# Designing an antibody Fv against a Bradyrhizobium DUF6894 domain-containing protein

Target sequence: MAQYFFDLRSDGIFSQDKDGVELLDAEAAHDMALGALVDAARDAVMEGSTGQHFAVEVRNGTGRVLEVTAIFNSRIFSKQ

Starting Fv, numbered sequentially along each chain: VH: QVQLLESGAVLARPGTSVKISCKASGFVIHLSKIHWVKQRPGQGLEWIGGNIFILGTIMYDPKFQGRVTITADTSTSTVFMELSSLRSEDTAVYYCARGLALSFDYWGQGTLVTVSS VL: DIQMTQSPSSLSASVGDRVTITCKASQDIKNKLSWYQQKPEKAPKSLIYYTSSLNDGVPSRFSGSGSGTDYTLTISSLQPEDFATYYCLQLRSLPYTFGGGTKVEIK

Predicted complex (target, then binder):
Amino acid sequence: MAQYFFDLRSDGIFSQDKDGVELLDAEAAHDMALGALVDAARDAVMEGSTGQHFAVEVRNGTGRVLEVTAIFNSRIFSKQ
Amino acid sequence: QVQLLESGAVLARPGTSVKISCKASGFVIHLSKIHWVKQRPGQGLEWIGGNIFILGTIMYDPKFQGRVTITADTSTSTVFMELSSLRSEDTAVYYCARGLALSFDYWGQGTLVTVSS
Amino acid sequence: DIQMTQSPSSLSASVGDRVTITCKASQDIKNKLSWYQQKPEKAPKSLIYYTSSLNDGVPSRFSGSGSGTDYTLTISSLQPEDFATYYCLQLRSLPYTFGGGTKVEIK
């Protein structure tokens, strides 16, 4: 069990996790970070986003542990 | 597995306040959307408030604005809803729910608040 | 505020019947509508999101359809465990609003 902190960055907006959460290990933190990343992207698409960049950086008491990122973009090609 | 566990039933007097907890497991509440929903006995569902965006501010239905406060403690994975100036029409079951993909996909078991005159 | 008018308020049906429940929004909600099932003394359970997408574990006899202001939940062949109250929820604009509910009872 260790304490992990989840910081989110999206298109210039940054949220620092100041409280953290206790998890079994870094693998658990990685799975949780990926889940949160996918959820954030899915919400953005459902709200009408056509492209966005997300990053979740996971820290512990000694520093950075891992980072997960996602980028999606879209382009609609129309004809007369 | 995603779970939301609410605090136990409350009996309260009019004019007082109540604070309900909603403990989350299986996900990170810091990167989530949590909403609160009211259901009066024998009646339908009514949205109270919550954060609309991940990392966003808490928004409230105007009917509850000024009497309800939603807060979180990420270190304990717990969201709170405090309702003040209680009146008889506040007698209801209060649910917390997770918002995802334009739905409330997981719900707490509900907390009964009874306001006795 | 967006008003959600759900009908009927109650209905009686037999096992095997096709059941249709409607929600009408006071303005276009752009398919941002979800459906919930609630049994007595229980929390609501999510059935459908974004008009027609079934949540994991929801039987295929449930389906959703609609657009604009008119939305429908259909149960193709009613089962004993489907007797419950059903609610729609619009997530287009604040405040989020539920329909008044439809109680489905055994005939």

All structures and mutation effects came from comparing predicted complexes, and none was measured.

## Heavy-chain Gly26 to Ala and Val28 to Thr

In CDR-H1, Gly26 grazed target Met32, while Val28 rested against target Phe6 and Met32. The prediction for this pair was that binding went down. The variant could not be placed reliably, leaving its contacts unknown. Threonine resembles valine in size, but its hydroxyl may have suited these nonpolar neighbors poorly.

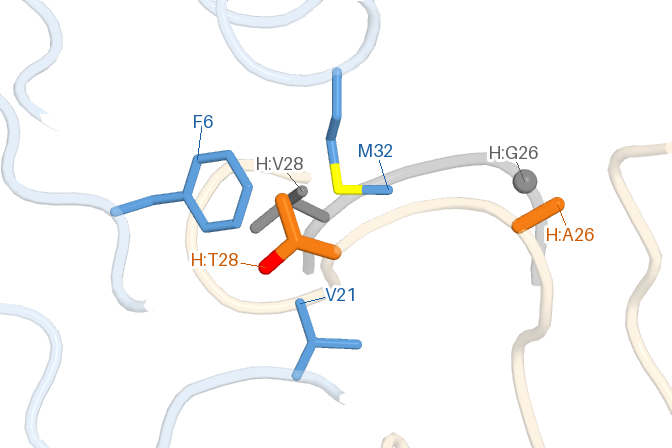
Heavy-chain Val28 to Thr and Gly26 to Ala near target Phe6, Val21 and Met32, with old side chains gray, new ones orange and target residues blue. Dashes in these pictures mark polar contacts in a single prediction; the text goes by what most predictions agree on, which may be fewer bonds.

## Heavy-chain Lys33 to Leu and light-chain Tyr50 to Ala

Lys33 in CDR-H1 formed a salt bridge with target Asp43, and Tyr50 in CDR-L2 lay against target Met46. With both replaced, predicted affinity fell sharply. No dependable binding geometry emerged. Leucine cannot pair with an acid and alanine offers little surface, so two holds on the target's helix probably disappeared together.

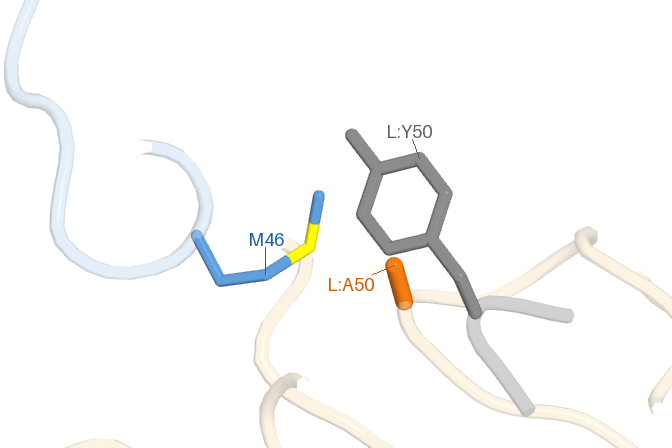
Light-chain Tyr50 to Ala beside target Met46.

## Heavy-chain Leu100 to Asn and Ala101 to His

Within CDR-H3, Leu100 leaned on target Asp39, and the backbone of Ala101 hydrogen-bonded to target Asp43. The variant was predicted to bind less favorably than the parent. Its placement was uncertain. Asparagine gave up nonpolar surface, and the larger histidine may have crowded a backbone that approached the helix closely.

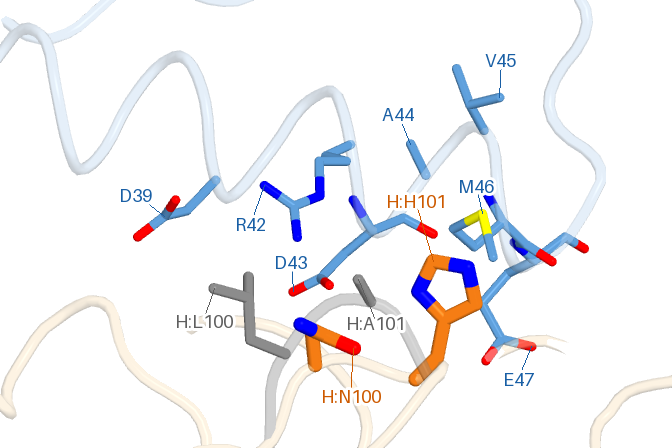
Heavy-chain Ala101 to His and Leu100 to Asn, overlaid on the parent's pose, near target Asp39, Arg42, Asp43, Met46 and Glu47.

## Heavy-chain Gly26 to Ile and His30 to Tyr

Gly26 lay at the edge of target Met32. His30, also in CDR-H1, hydrogen-bonded to target Ser15 and the Phe6 backbone, and touched Asp17. For modelled binding, the pair was detrimental. No trustworthy complex resulted, but tyrosine's longer reach may have been a poor match for the hydrogen bonds histidine made along the target's strands.

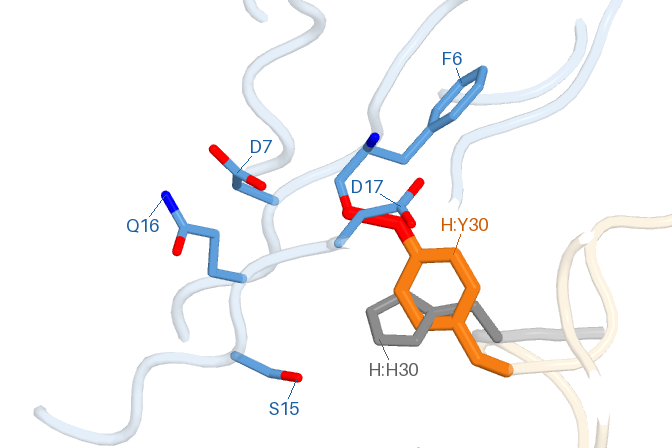
Heavy-chain His30 to Tyr near target Phe6, Ser15 and Asp17.

## Heavy-chain Leu100 to Gly and Leu102 to Met

These CDR-H3 leucines covered target Asp39 and Met46, respectively. The computed call was weaker binding, and the variant's position on the target remained unresolved. Glycine removed a side chain and methionine added flexibility, either of which could have loosened the loop's fit.

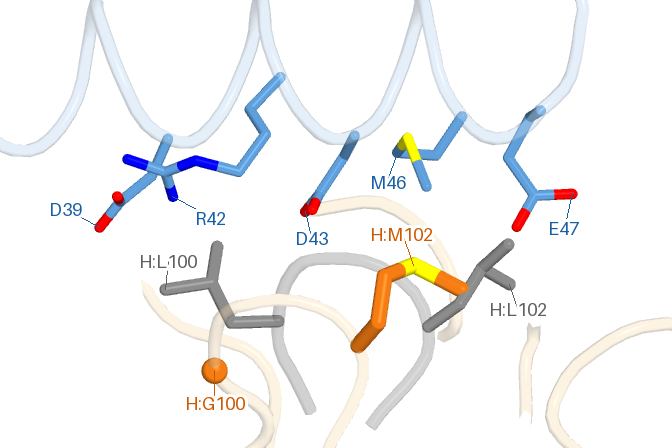
Heavy-chain Leu102 to Met and Leu100 to Gly near target Asp39, Arg42, Asp43, Met46 and Glu47.

## Heavy-chain Ile54 to Val and Leu100 to Pro

Ile54 in CDR-H2 contacted target Ala40, next to the Asp39 covered by Leu100. With these mutations, affinity was expected to decrease. Again the docking was too uncertain to interpret. Valine shortened one nonpolar side chain, while proline may have forced CDR-H3 into a different shape.

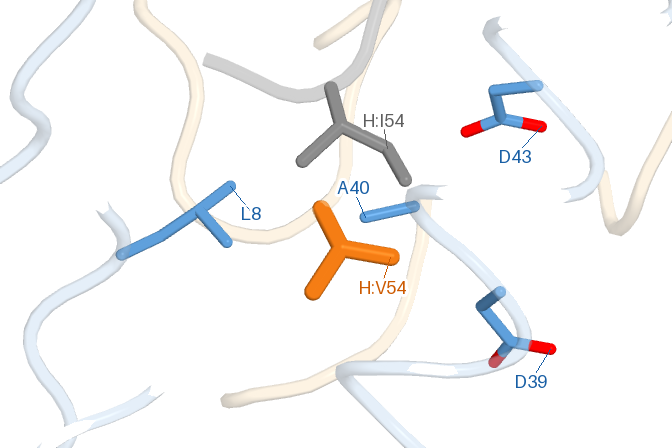
Heavy-chain Ile54 to Val near target Leu8, Asp39, Ala40 and Asp43.

## Heavy-chain Gly26 to Asn and light-chain Tyr49 to Arg

Gly26 only brushed target Met32, as the framework residue Tyr49 did target Arg42. The variant was predicted to bind about as favorably as the parent. Asn26 made no lasting contact, Arg49 brought its positive charge near target Arg42, and heavy-chain Leu31 left target Val56. Both sites may have been peripheral enough to tolerate these changes. The starting design remained the parent.

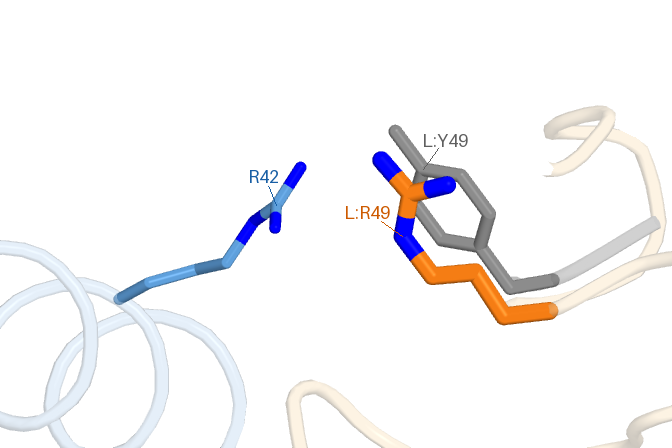
Light-chain Tyr49 to Arg beside target Arg42.

## Heavy-chain Val28 to Leu and Ile54 to Leu

Val28 sat against target Phe6 and Met32, and Ile54 against target Ala40. For predicted binding, the two leucines were beneficial, and this variant became the parent.

Leu28 kept the same partners, while Leu54 now met target Leu8. Heavy-chain His30 settled against target Phe6, heavy-chain Leu55 moved from target Leu8 to Ile13, and light-chain Tyr49 reached target Met46. Heavy-chain Leu31 lost target Ala36 and Val56. Leucine's shape may have filled the nonpolar surface better, though neither mutation was tested alone.

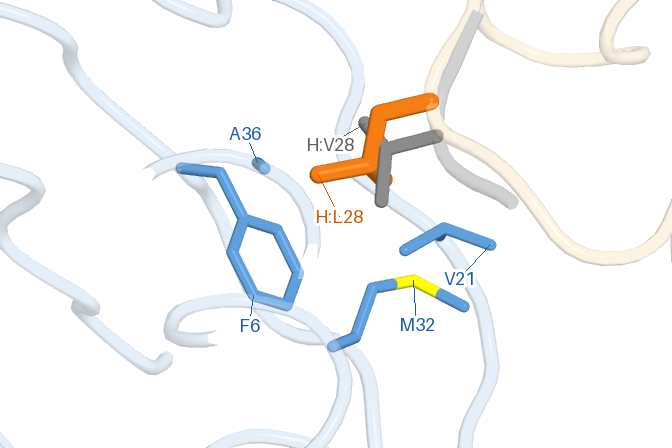
Heavy-chain Val28 to Leu near target Phe6, Val21, Met32 and Ala36.

## Heavy-chain Leu31 to Pro and light-chain Tyr49 to Trp

Leu31 in CDR-H1 touched target Leu8, and Tyr49 touched target Met46. Here the forecast was that binding went down.

Pro31 contacted target Ala36 instead, and Trp49 spanned target Arg42 and Met46. Heavy-chain His30 gained hydrogen bonds to target Ser15 but lost its packing against Phe6, and heavy-chain Thr74 lost its hydrogen bond to target Asp19. Proline may have shifted CDR-H1 at a cost the new contacts did not repay.

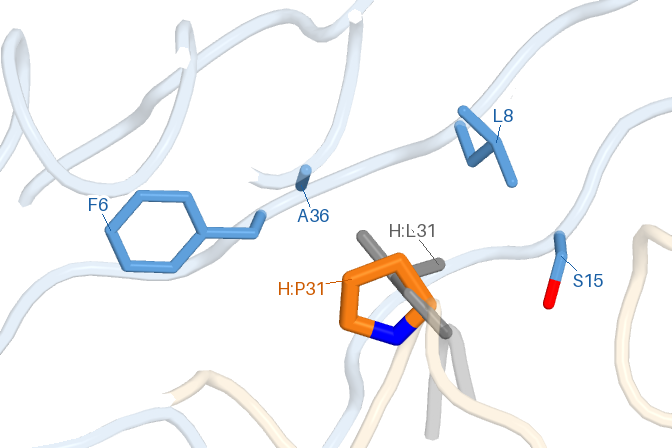
Heavy-chain Leu31 to Pro near target Phe6, Leu8, Ser15 and Ala36.

## Heavy-chain Leu100 to Phe and light-chain Tyr49 to Asn

Leu100 rested on target Asp39, and Tyr49 on target Met46. With this pair, modelled affinity dropped steeply.

Phe100 spread across target Asp39, Arg42 and Asp43, while Asn49 made no persistent contact. Salt bridges from heavy-chain Arg98 to target Asp39 and from light-chain Lys32 to target Glu47 vanished, although heavy-chain Lys33 gained one to Glu47. The bulky ring may have disturbed charge pairing along the helix, compounded by the loss of tyrosine's surface.

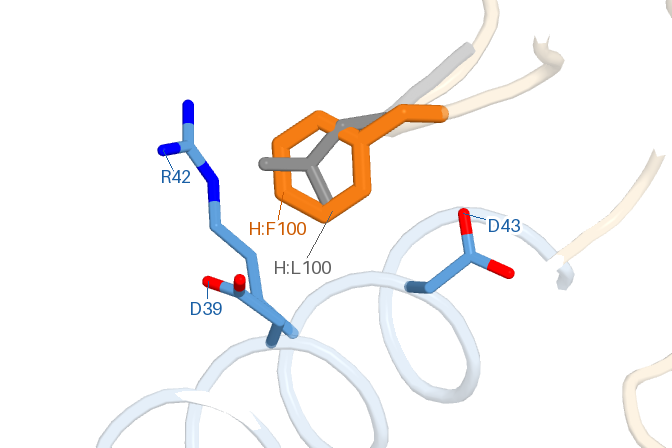
Heavy-chain Leu100 to Phe near target Asp39, Arg42 and Asp43.

## Heavy-chain His30 to Asn and Leu102 to Ala

His30 hydrogen-bonded to the backbone of target Phe6 and lay against Phe6 and Asp17, while Leu102 covered target Met46. In simulations of the complex, this variant was predicted to bind less favorably than the parent.

Asn30 preserved the hydrogen bond but none of the packing. Ala102 no longer held Met46, and light-chain Tyr49 also slipped off it. Both replacements were smaller, so lost surface was a likely cause.

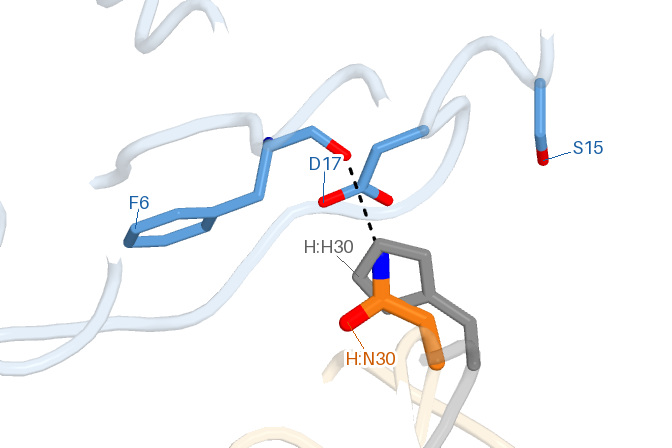
Heavy-chain His30 to Asn near target Phe6, Ser15 and Asp17.

## Heavy-chain Leu28 to Val and Leu100 to Met

Leu28 contacted target Phe6 and Met32, and Leu100 contacted target Asp39. For computed binding, these mutations were detrimental.

Both new residues kept the same partners. However, heavy-chain His30 stopped packing against target Phe6, and heavy-chain Leu55 returned from target Ile13 to Leu8, reversing shifts that had accompanied Leu28. This was consistent with leucine fitting position 28 better, but Met100 could also have contributed.

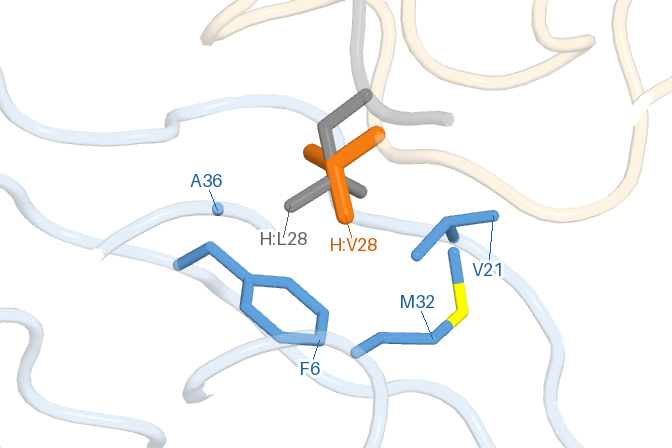
Heavy-chain Leu28 to Val near target Phe6, Val21, Met32 and Ala36.

## Heavy-chain Leu55 to Ile and Leu100 to Arg

Leu55 in CDR-H2 lay against target Ile13, and Leu100 against target Asp39. The predicted direction for binding was down.

Ile55 only skimmed target Ser15. Arg100 formed a salt bridge with Asp39, but heavy-chain Arg98 lost its own bridge to that residue. Heavy-chain Lys33 switched from target Asp43 to Glu47, where light-chain Lys32 traded its salt bridge for a hydrogen bond to the backbone. The added charge seemed to reshuffle existing pairs without strengthening them.

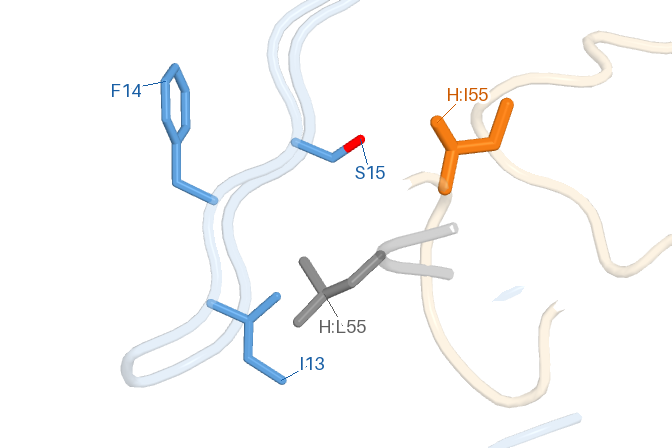
Heavy-chain Leu55 to Ile near target Ile13, Phe14 and Ser15.

## Heavy-chain Leu55 to Asp and Gly99 to Leu

Leu55 touched target Ile13, while Gly99 in CDR-H3 made glancing contact with target Asp43. With these mutations, affinity was predicted to increase, and the variant became the parent.

Neither new residue contacted the target consistently, so the contacts did not explain the gain. Replacing a flexible glycine might have steadied CDR-H3, and aspartate might have suited a solvent-facing site.

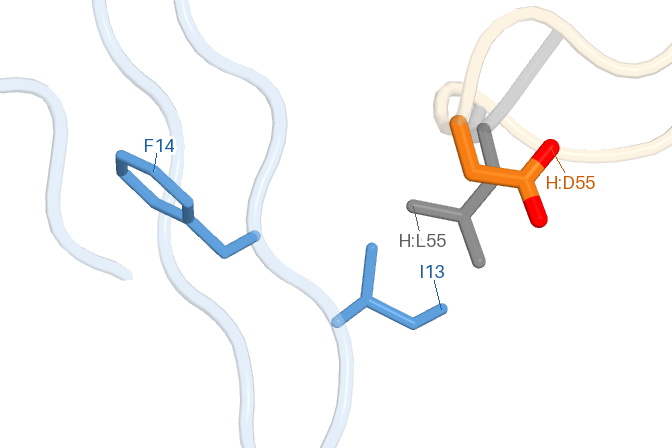
Heavy-chain Leu55 to Asp near target Ile13 and Phe14.

## Heavy-chain Ile52 to Asp and light-chain Asn55 to Gln

Neither Ile52 in CDR-H2 nor Asn55 in CDR-L2 had a stable partner on the target. The variant was predicted to bind more favorably than the parent and replaced it.

The new residues also stayed clear of the target. Heavy-chain Asp73 no longer sat close to the like-charged target Asp19, and light-chain Tyr49 lost its contact with target Met46. Relief of that repulsion may have helped, though any effect was indirect.

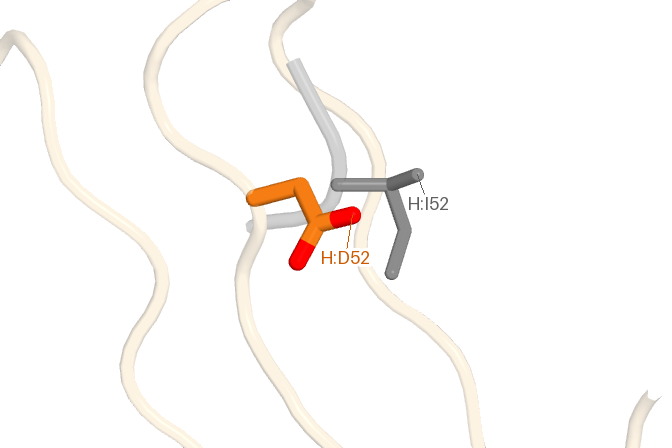
Heavy-chain Ile52 to Asp, with no target residue close enough to be drawn.

## Light-chain Ser52 to Asp and Ser53 to Arg

Both CDR-L2 serines lacked a regular contact with the target. For predicted binding, the pair was neutral, and the parent was kept. Asp52 remained out of contact, Arg53 just reached target Met46, and light-chain Tyr49 returned to Met46. The new charges probably faced mostly solvent.

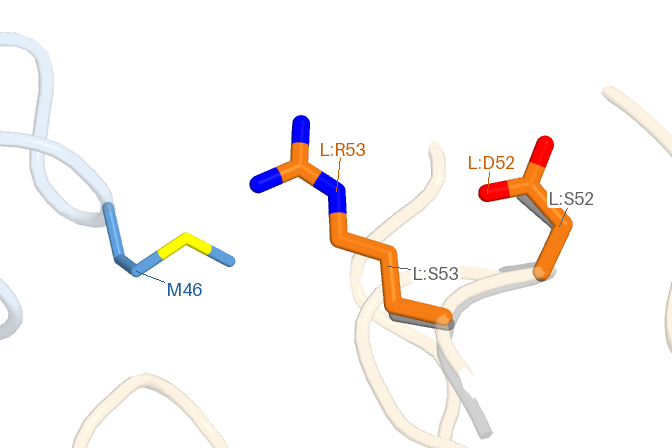
Light-chain Ser53 to Arg and Ser52 to Asp near target Met46.

## Heavy-chain Phe53 to Leu and light-chain Ser52 to Asp

Neither Phe53 in CDR-H2 nor Ser52 engaged the target steadily. The computed call was flat, so the parent stayed. Leu53 and Asp52 found no partners either, although light-chain Tyr49 again met target Met46. Both sites appeared to lie outside the binding surface.

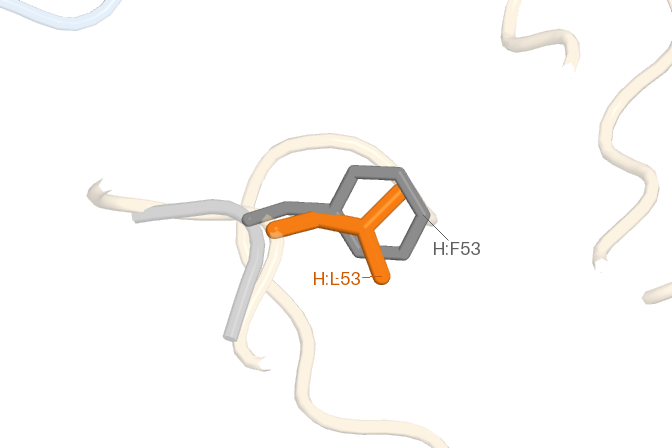
Heavy-chain Phe53 to Leu, with no target residue close enough to be drawn.

## The final design and what the target wants

The best design carried heavy-chain Val28 to Leu, Ile52 to Asp, Ile54 to Leu, Leu55 to Asp and Gly99 to Leu, plus light-chain Asn55 to Gln. It was predicted to bind far better than the start, with a confidently modelled interface.

Final sequence: VH: QVQLLESGAVLARPGTSVKISCKASGFLIHLSKIHWVKQRPGQGLEWIGGNDFLDGTIMYDPKFQGRVTITADTSTSTVFMELSSLRSEDTAVYYCARLLALSFDYWGQGTLVTVSS VL: DIQMTQSPSSLSASVGDRVTITCKASQDIKNKLSWYQQKPEKAPKSLIYYTSSLQDGVPSRFSGSGSGTDYTLTISSLQPEDFATYYCLQLRSLPYTFGGGTKVEIK

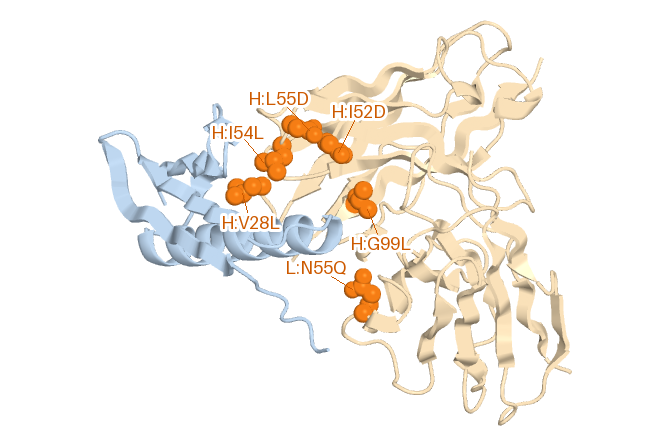
The whole final complex, with the target pale blue, the Fv pale orange and side chains that differ from the start as orange spheres.

On and beside the target's strands, the predictions favored nonpolar side chains supported by hydrogen bonds. Heavy-chain Leu28 covered target Phe6 and Met32, and heavy-chain Leu31 met target Leu8. Heavy-chain His30 combined a hydrogen bond to the Phe6 backbone with ring packing, while the heavy-chain framework residues Thr74 and Ser75 hydrogen-bonded to target Asp19.

Along the helix, they favored lysines at heavy-chain 33 and light-chain 32, paired with target Asp43 and Glu47. Heavy-chain Leu100 lay on target Asp39, with the small Ala101 touching Arg42 and bonding through its backbone to Asp43. Heavy-chain Leu102 and light-chain Tyr50 covered target Met46, and light-chain Tyr49 hydrogen-bonded to Arg42.

The predictions argued against disturbing those salt bridges, shrinking the side chains around Met46, putting proline at heavy-chain 31, or replacing heavy-chain His30 or Leu100. Every variant that altered Leu100 fared worse, even one that added a salt bridge. The predictions also favored some changes without direct target contact. Because all mutations came in pairs, these preferences were inferences from combined effects.